# Substitutions in a nanobody against a heme oxygenase

The target was a biliverdin-producing heme oxygenase from an unclassified Qipengyuania.

Target sequence: MALGDGYAEFLSIQYRARVPIEAWLERSASEVTVPRQTPLIARDLAELGIDVPTDLDGFEPDDMREALGICWTLAGSSMGNRAILMQRRKRGLDQANRFLCDPAMPAAWSRLRPVLETPTDETTAHNALRGAMRTFDRFLGLARREEMQIAA

Starting nanobody: QVQLVESGGGSVQAGGSLRLSCAASGSISDFLTVGWFRQAPGKEREGVAALSLRKGRAYYADSVKGRFTVSLDNAKNTVYLQMNSLKPEDTALYYCAASSQLVLNLFDPSQYQYWGQGTQVTVSA

Co-folded model of the target and the binder:
């Protein structure tokens, strides 16, 4: 459990995780991408009076085919946003919800699903899995780091 | 159905410039990606530049980065490749290609469904 405003810590973790990923997706020579959400997170943090994180760990996938798994994981990590939004609304917390309310990520998922569900070669499947694992590990690592900081 | 026609090729001296055009017979906005490829004698076709219409962003092979620029004119249904500071190594038959399917690697010619006939670029020393 986060001390103070746990929501601000959640948003900060999302920002730290997503900024380098979004930058990599933008420069990748691939059509596989998802909308940027970090501008929404930045606006939400600003509304809460919290500075955006500036010391960001790098994110350097080995192969552009990892983009499939990276995008799948980003879209999936946003699936919990609806539940968080509902919980906040029950408590009357109506501010800083731009990230949670973003409709663009579900729309982007609809465009990517056919590619992910189509049979593909072994190399593409392998790299997609690596991309998903790399992205998931990034979110987990940042969340664990935050828990250790709170405990200290 | 959809036809791509390249033009603007020719002979220039090293250091010169050429602008290639790729005109589409249908709406170019129906594609997700337009790519420029080239094939020199005795070599395989290689990706040179690509424009992701969905991302609104151009991508370049390292060998041409900083020298070539891709642009789009929607009104004329045409994609351009501006080639500056040309080198003899740029001599090749240049092709325009387009994909209506999601392209995982924009420089992979096997992922493109529509191709032009090619236009020759010759750069003399």
């Amino acid at each position: 459990m986060a001390l103070g405003d746990g929501y601000a810590e959640f948003l900060s973790i999302q920002y730290r995780a997503r900024v380098p990923i979004e930058a990599w997706l933008e420069r990748s020579a691939s059509e596989v991408t998802v909308p940027r959400q970090t501008p929404l997170i930045a606006r939400d943090l600003a509304e809460l009076g919290i500075d955006v994180p500036t010391d960001l760990d790098g994110f350097e996938p080995d192969d552009m085919r990892e983009a499939l798994g990276i995008c799948w994981t980003l879209a999936g990590s946003s699936m919990g946003n609806r539940a968080i939004l509902m919980q906040r609304r029950k408590r009357g917390l109506d501010q800083a919800n731009r990230f949670l309310c973003d409709p663009a990520m579900p729309a982007a998922w609809s465009r990517l699903r056919p590619v992910l569900e189509t049979p593909t070669d072994e190399t593409t499947a392998h790299n997609a899995l690596r991309g998903a694992m790399r992205t998931f590990d990034r979110f987990l690592g940042l969340a664990r780091r935050e828990e250790m900081q709170i405990a200290a | 159905q959809v036809q791509l026609v390249e033009s603007g090729g020719g002979s220039v001296q090293a250091g010169g410039s050429l602008r290639l055009s790729c005109a589409a017979s249908g709406s170019i906005s129906d594609f997700l990606t337009v790519g420029w490829f080239r094939q020199a004698p005795g070599k395989e076709r290689e990706g040179v530049a690509a424009l992701s219409l969905r991302k609104g962003r151009a991508y370049y092979a390292d060998s041409v980065k900083g020298r070539f620029t891709v642009s789009l004119d929607n009104a004329k249904n045409t994609v351009y490749l501006q080639m500056n500071s040309l080198k003899p190594e740029d001599t090749a038959l240049y092709y325009c290609a387009a994909s209506s399917q999601l392209v995982l690697n924009l420089f992979d010619p096997s992922q493109y469904q529509y191709w032009g006939q090619g236009t020759q670029v010759t750069v003399s020393a």

The site centred on a target loop running from Ser28 to Thr33, flanked by helical residues including Glu26, Arg27, Met64, Arg65, Arg111 and Val115. The nanobody met it with position 33 of CDR1, positions 52, 54, 55, 57 and 59 of CDR2, and positions 102 to 107 of CDR3.

All structures and binding changes were computed, not measured in the lab. Each trial was compared with its parent, the best design up to that point.

## Trial 1: Asn105Gly/Phe107His

In the binder's CDR3, Asn105 rested against target Met64 and Phe107 against target Ala29. Replacing both greatly reduced predicted binding. No reliable pose emerged. Glycine may have loosened the loop, or histidine may have been too polar, but the effects could not be separated.

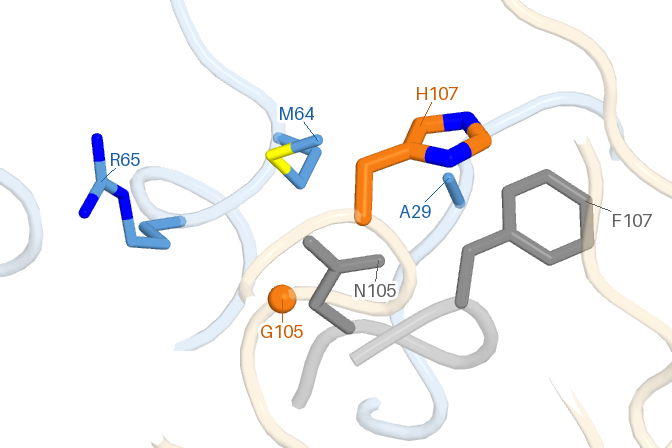
Asn105Gly/Phe107His, with old side chains in gray, new ones in orange, and target Ala29, Met64 and Arg65 in blue. Throughout, dashed lines are the polar contacts of just the one model drawn; a bond that most other predictions lack is treated as absent in the text.

## Trial 2: Leu104Ile/Leu106Pro

Binder Leu104 touched target Val32 and Arg65 and hydrogen-bonded through its backbone to Ser30. Binder Leu106 lay against target Ala29 and Ser30, sharing a backbone hydrogen bond with Ala29. Predicted binding was essentially unchanged, and the parent was kept.

Ile104 exchanged target Val32 for Val115 and Thr124. Pro106, which has no amide hydrogen, lost the Ala29 bond but reached target Met64, as did binder Phe107. Binder Tyr59 also lost its bond to target Glu26. Gains and losses may have cancelled.

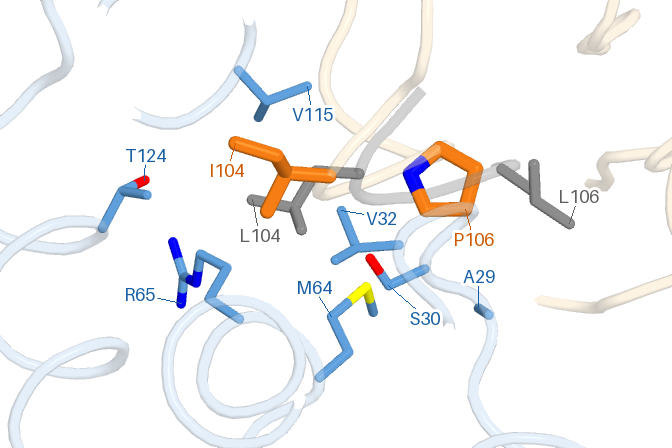
Leu104Ile/Leu106Pro among target Ala29, Ser30, Val32, Met64, Arg65, Val115 and Thr124.

## Trial 3: Tyr59Trp

Binder Tyr59 lay along target Arg27, Ser28 and Ala29 and hydrogen-bonded to the backbones of Glu26 and Ser28. With tryptophan, the modelled interaction became much weaker. The complex was uncertain, plausibly because the larger ring fitted poorly and lacked the hydroxyl.

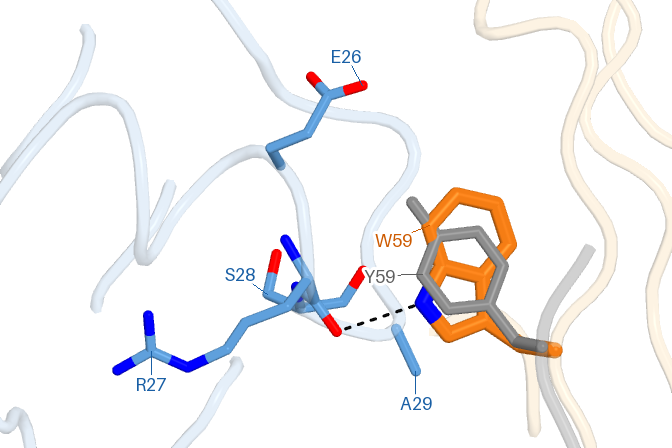
Tyr59Trp beside target Glu26, Arg27, Ser28 and Ala29.

## Trial 4: Tyr59Val

The same tyrosine, spanning target Glu26 to Ala29, was changed to valine. Predicted affinity was far lower, with no dependable pose. Since neither a larger nor a smaller hydrophobic residue served, tyrosine's particular combination of ring and hydroxyl probably mattered.

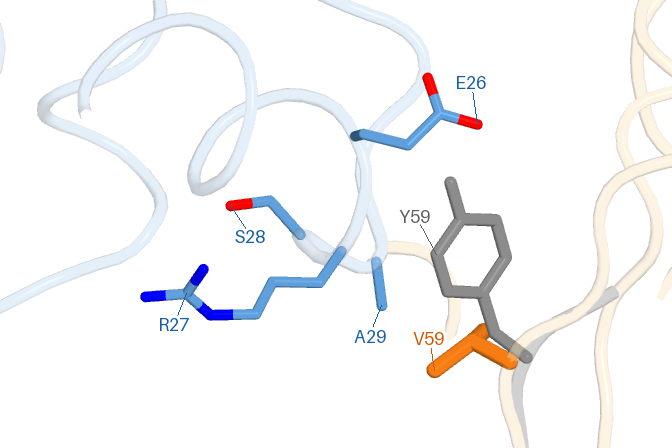
Tyr59Val laid onto the parent's pose, with target Glu26 to Ala29.

## Trial 5: Phe107Tyr

This substitution added a hydroxyl to the binder ring touching target Ala29. Predicted binding stayed about the same, so the parent remained. Tyrosine kept the Ala29 contact, suggesting that the ring did the work and the hydroxyl was merely tolerated.

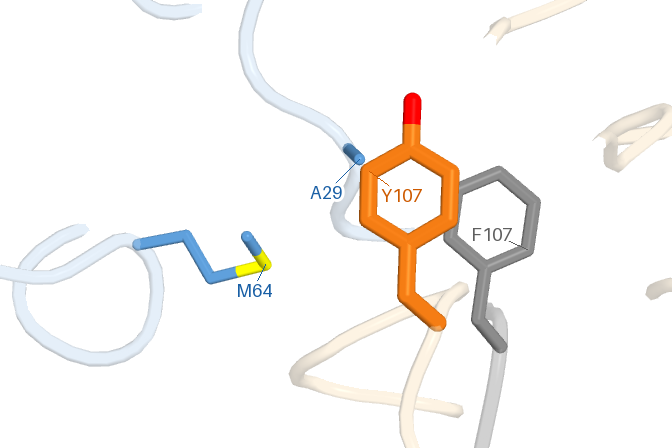
Phe107Tyr near target Ala29 and Met64.

## Trial 6: Lys55Thr

Binder Lys55 hydrogen-bonded to the backbones of target Leu25, Ser28 and Ser30 and touched the target's Thr33. Threonine was predicted to weaken binding severely. The nanobody could not be placed reliably. A lysine's ammonium group can gather several backbone carbonyls around it, and threonine was probably too short to reach them.

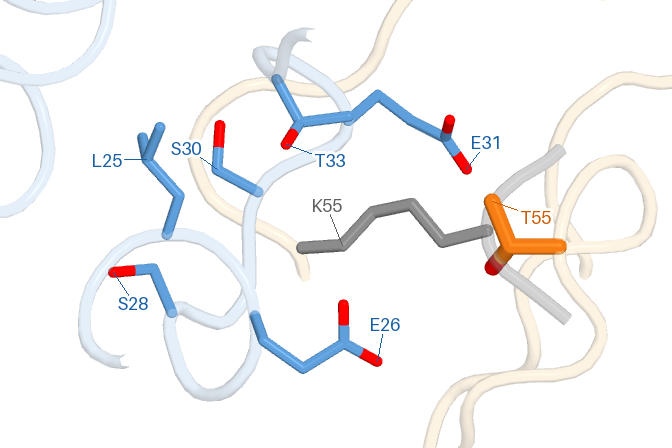
Lys55Thr overlaid on the parent's pose, with target Leu25, Ser28, Ser30 and Thr33.

## Trial 7: Thr33Arg

The binder's own Thr33 formed a hydrogen bond with target Glu31. Arginine there was expected to hurt binding badly, and it left the pose uncertain. Although its charge complements glutamate, it was probably too long for a partner already within threonine's reach.

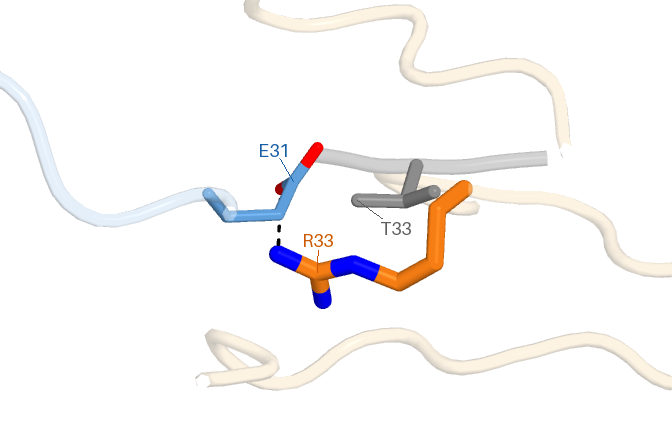
Binder Thr33Arg next to target Glu31.

## Trial 8: Leu104Lys

Lysine replaced the binder leucine that leaned on target Val32 and Arg65. Predicted binding fell sharply, and no trustworthy complex resulted. A likely cause was the cost of placing a positive charge among nonpolar groups and near an arginine.

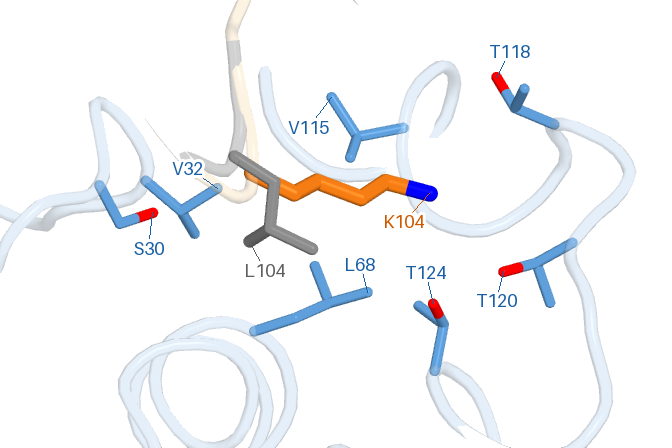
Leu104Lys with target Ser30, Val32, Leu68, Val115 and Thr124.

## Trial 9: Arg54Gln

Binder Arg54 hydrogen-bonded to the backbone of target Glu31 and sat close to target Arg111. With glutamine, predicted affinity was higher, and this variant became the parent.

Gln54 kept the backbone bond and added another hydrogen bond to Glu31. Being neutral, it also removed the pairing of positive charges with Arg111. Relief of repulsion, the added bond, or both could explain the gain.

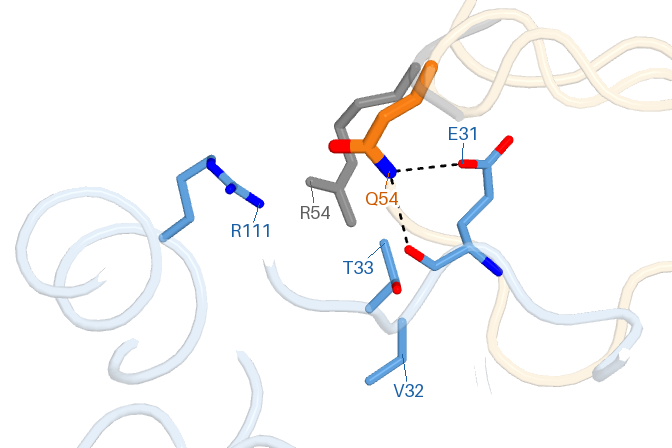
Arg54Gln beside target Glu31, Val32, Thr33 and Arg111.

## Trial 10: Phe107Ile

In the new parent, the binder ring against target Ala29 was exchanged for isoleucine. The modelled interaction weakened greatly, leaving no reliable pose. Given that tyrosine had been tolerated, this position seemed to need a broad aromatic face more than hydrophobicity alone.

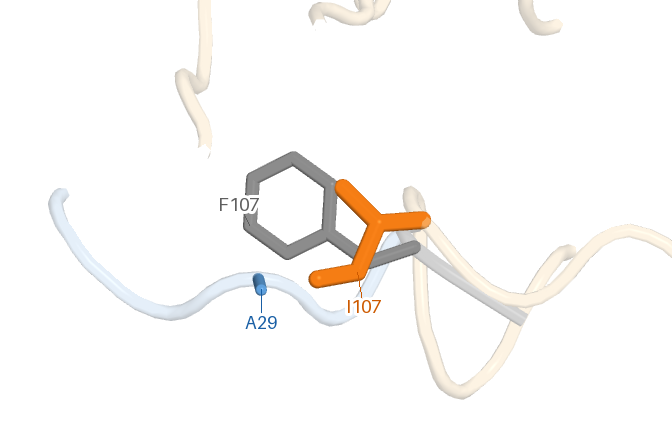
Phe107Ile next to target Ala29.

## Trial 11: Ser52Arg

Binder Ser52 was another hydrogen-bond partner of target Glu31. Predicted binding was much reduced by arginine. The complex was uncertain, but as at binder position 33, crowding may have outweighed any attraction between the charges.

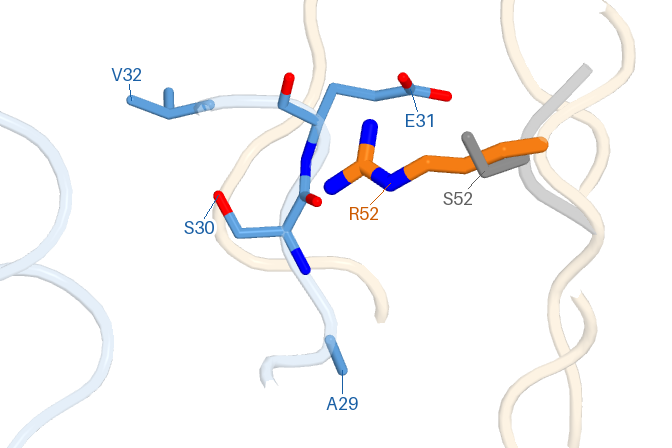
Ser52Arg placed on the parent's pose, with target Ala29 to Val32.

## Trial 12: Leu106Met/Phe107Tyr

In this parent, binder Leu106 touched target Ala29, Ser30 and Glu31, while binder Phe107 touched Ala29. Together the substitutions were predicted to strengthen binding, and both were carried forward.

Met106 preserved leucine's contacts, including the backbone bond to Ala29. Tyr107 additionally reached target Met64, while binder Leu104 lost a contact with target Leu68. Flexible methionine may have let the neighbouring ring settle better. Phe107Tyr had been neutral in an earlier parent, but Leu106Met was never tried alone, so the credit belonged to the pair.

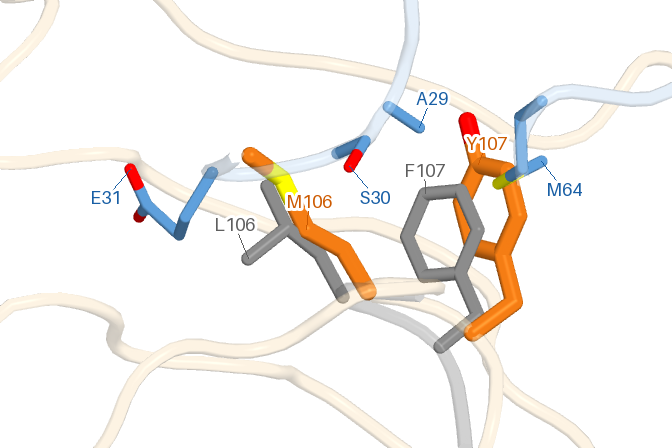
Leu106Met/Phe107Tyr with target Ala29, Ser30, Glu31 and Met64.

## Trial 13: Thr33Tyr

Binder Thr33, which now both touched and hydrogen-bonded to target Glu31, became tyrosine. Predicted affinity dropped steeply, and the pose was unreliable. Tyrosine carries its hydroxyl much farther from the backbone, so, like arginine, it was probably too large.

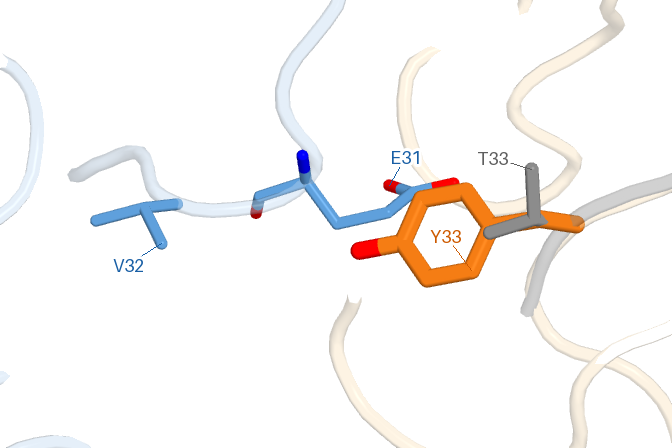
Binder Thr33Tyr laid onto the parent's pose, near target Glu31 and Val32.

## Trial 14: Ser52Val

Valine took the place of the binder serine bonded to target Glu31. This was expected to hurt binding greatly. No convincing complex formed in the model, perhaps because valine offered the carboxylate methyl groups where a hydroxyl had been.

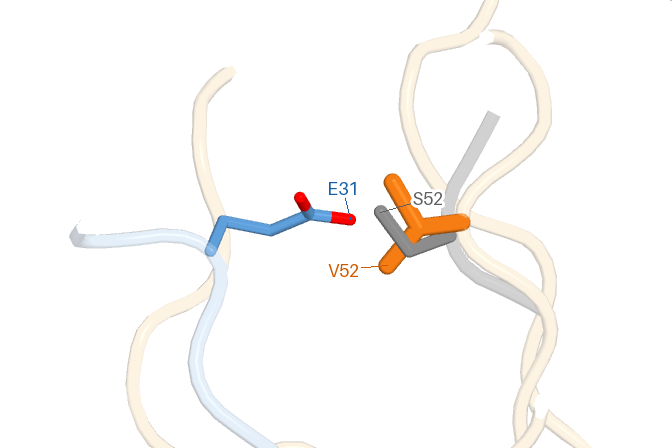
Ser52Val overlaid on the parent's pose, beside target Glu31.

## Trial 15: Arg57Val/Leu104Tyr

Binder Arg57 lay against target Glu26 and bonded to its backbone, while the backbone of binder Leu104 bonded to target Ser30. The double substitution made the modelled interaction far weaker, with no dependable pose. Valine may have fallen short of Glu26, or tyrosine may have crowded its surroundings, but neither was tested separately.

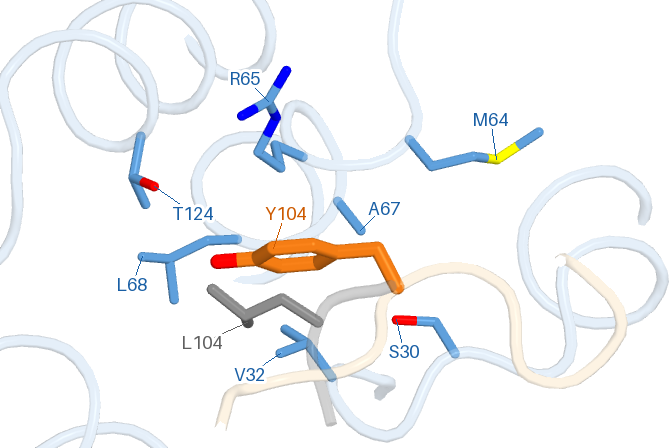
The Leu104Tyr substitution among target Ser30, Val32, Met64, Arg65 and Leu68.

## Trial 16: Ser52Lys

Binder Ser52, still bonded to target Glu31, was changed to lysine. Predicted binding was greatly reduced and the placement uncertain. Taken with arginine and valine, this suggested that the position needed to be both small and able to hydrogen-bond.

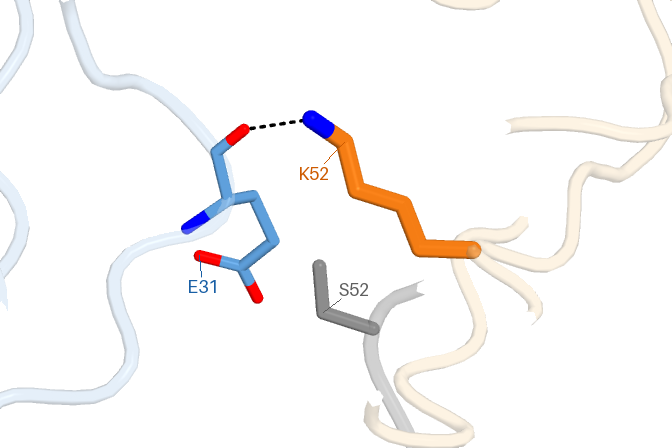
Ser52Lys next to target Glu31.

## Trial 17: Leu104Ile

In this parent, binder Leu104 retained only its backbone hydrogen bond to target Ser30. Isoleucine improved predicted binding and was kept.

Ile104 held that bond and also nestled against target Arg65, Leu68 and Val115. Branching closer to the backbone apparently fitted this largely nonpolar patch better. The same substitution had brought no gain in trial 2, where the accompanying proline or the different parent may have masked its value.

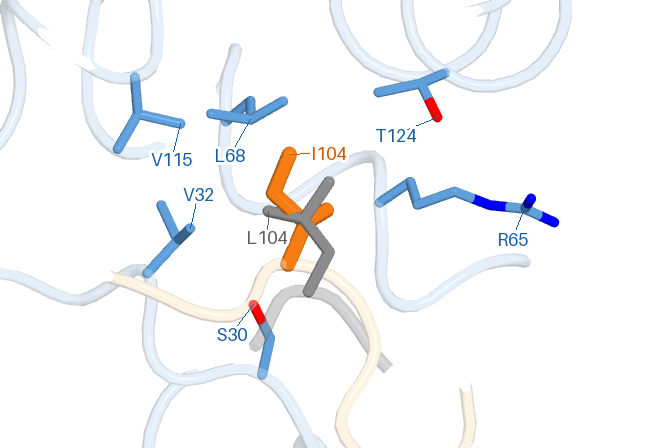
Leu104Ile among target Ser30, Arg65, Leu68 and Val115.

## Trial 18: Ile104Thr/Asn105Tyr

Binder Ile104 touched target Arg65, Leu68 and Val115, and binder Asn105 touched target Met64. Changing both was predicted to weaken binding greatly, so the parent stood. The pose was unreliable. Threonine may have given up nonpolar packing, or tyrosine may have been too bulky beside Met64.

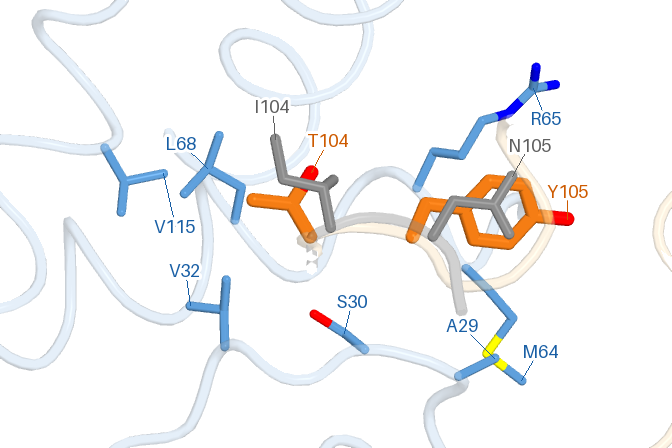
Ile104Thr/Asn105Tyr with target Met64, Arg65, Leu68 and Val115.

## The final design: Arg54Gln/Leu104Ile/Leu106Met/Phe107Tyr

The best design came from trial 17, and its predicted affinity was far higher than that of the starting nanobody. Its interface was modelled with confidence.

Final sequence: QVQLVESGGGSVQAGGSLRLSCAASGSISDFLTVGWFRQAPGKEREGVAALSLQKGRAYYADSVKGRFTVSLDNAKNTVYLQMNSLKPEDTALYYCAASSQLVINMYDPSQYQYWGQGTQVTVSA

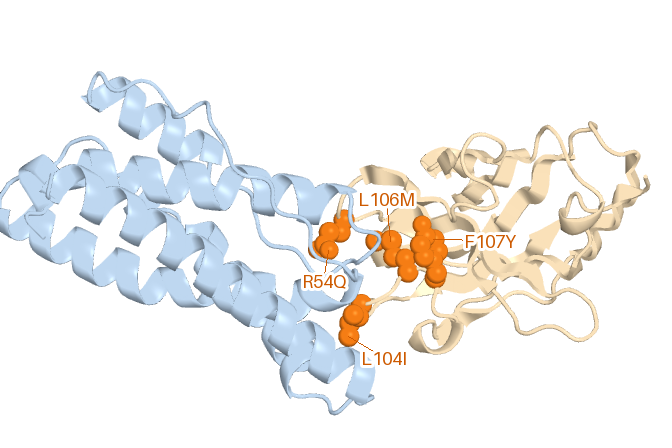
The final complex, with the target in pale blue, the binder in pale orange, and side chains that differ from the start as orange spheres.

## What this target wanted from a binder

The predictions favored neutral hydrogen-bonding side chains around target Glu31: small ones at binder Thr33 and Ser52, and glutamine at position 54, near target Arg111. They also favored keeping binder Lys55 and Tyr59, which bonded to the target's backbone. Binder Arg57 formed a salt bridge with target Glu26 in the final model, though its contribution was never isolated.

In CDR3, the backbones of binder residues 103, 104 and 106 held target Glu31, Ser30 and Ala29, respectively. The favored side chains were isoleucine at 104, against target Leu68 and Val115, and methionine at 106 paired with tyrosine at 107, whose ring lay against target Ala29 and Met64.

The predictions argued against bulky or positive residues at binder positions 33 and 52, valine at 52, shortening Lys55, replacing Tyr59, a positive charge at 104, and losing the ring at 107. Overall, they favored preserving the hydrogen bonds to the target loop while making modest adjustments to charge and shape around them.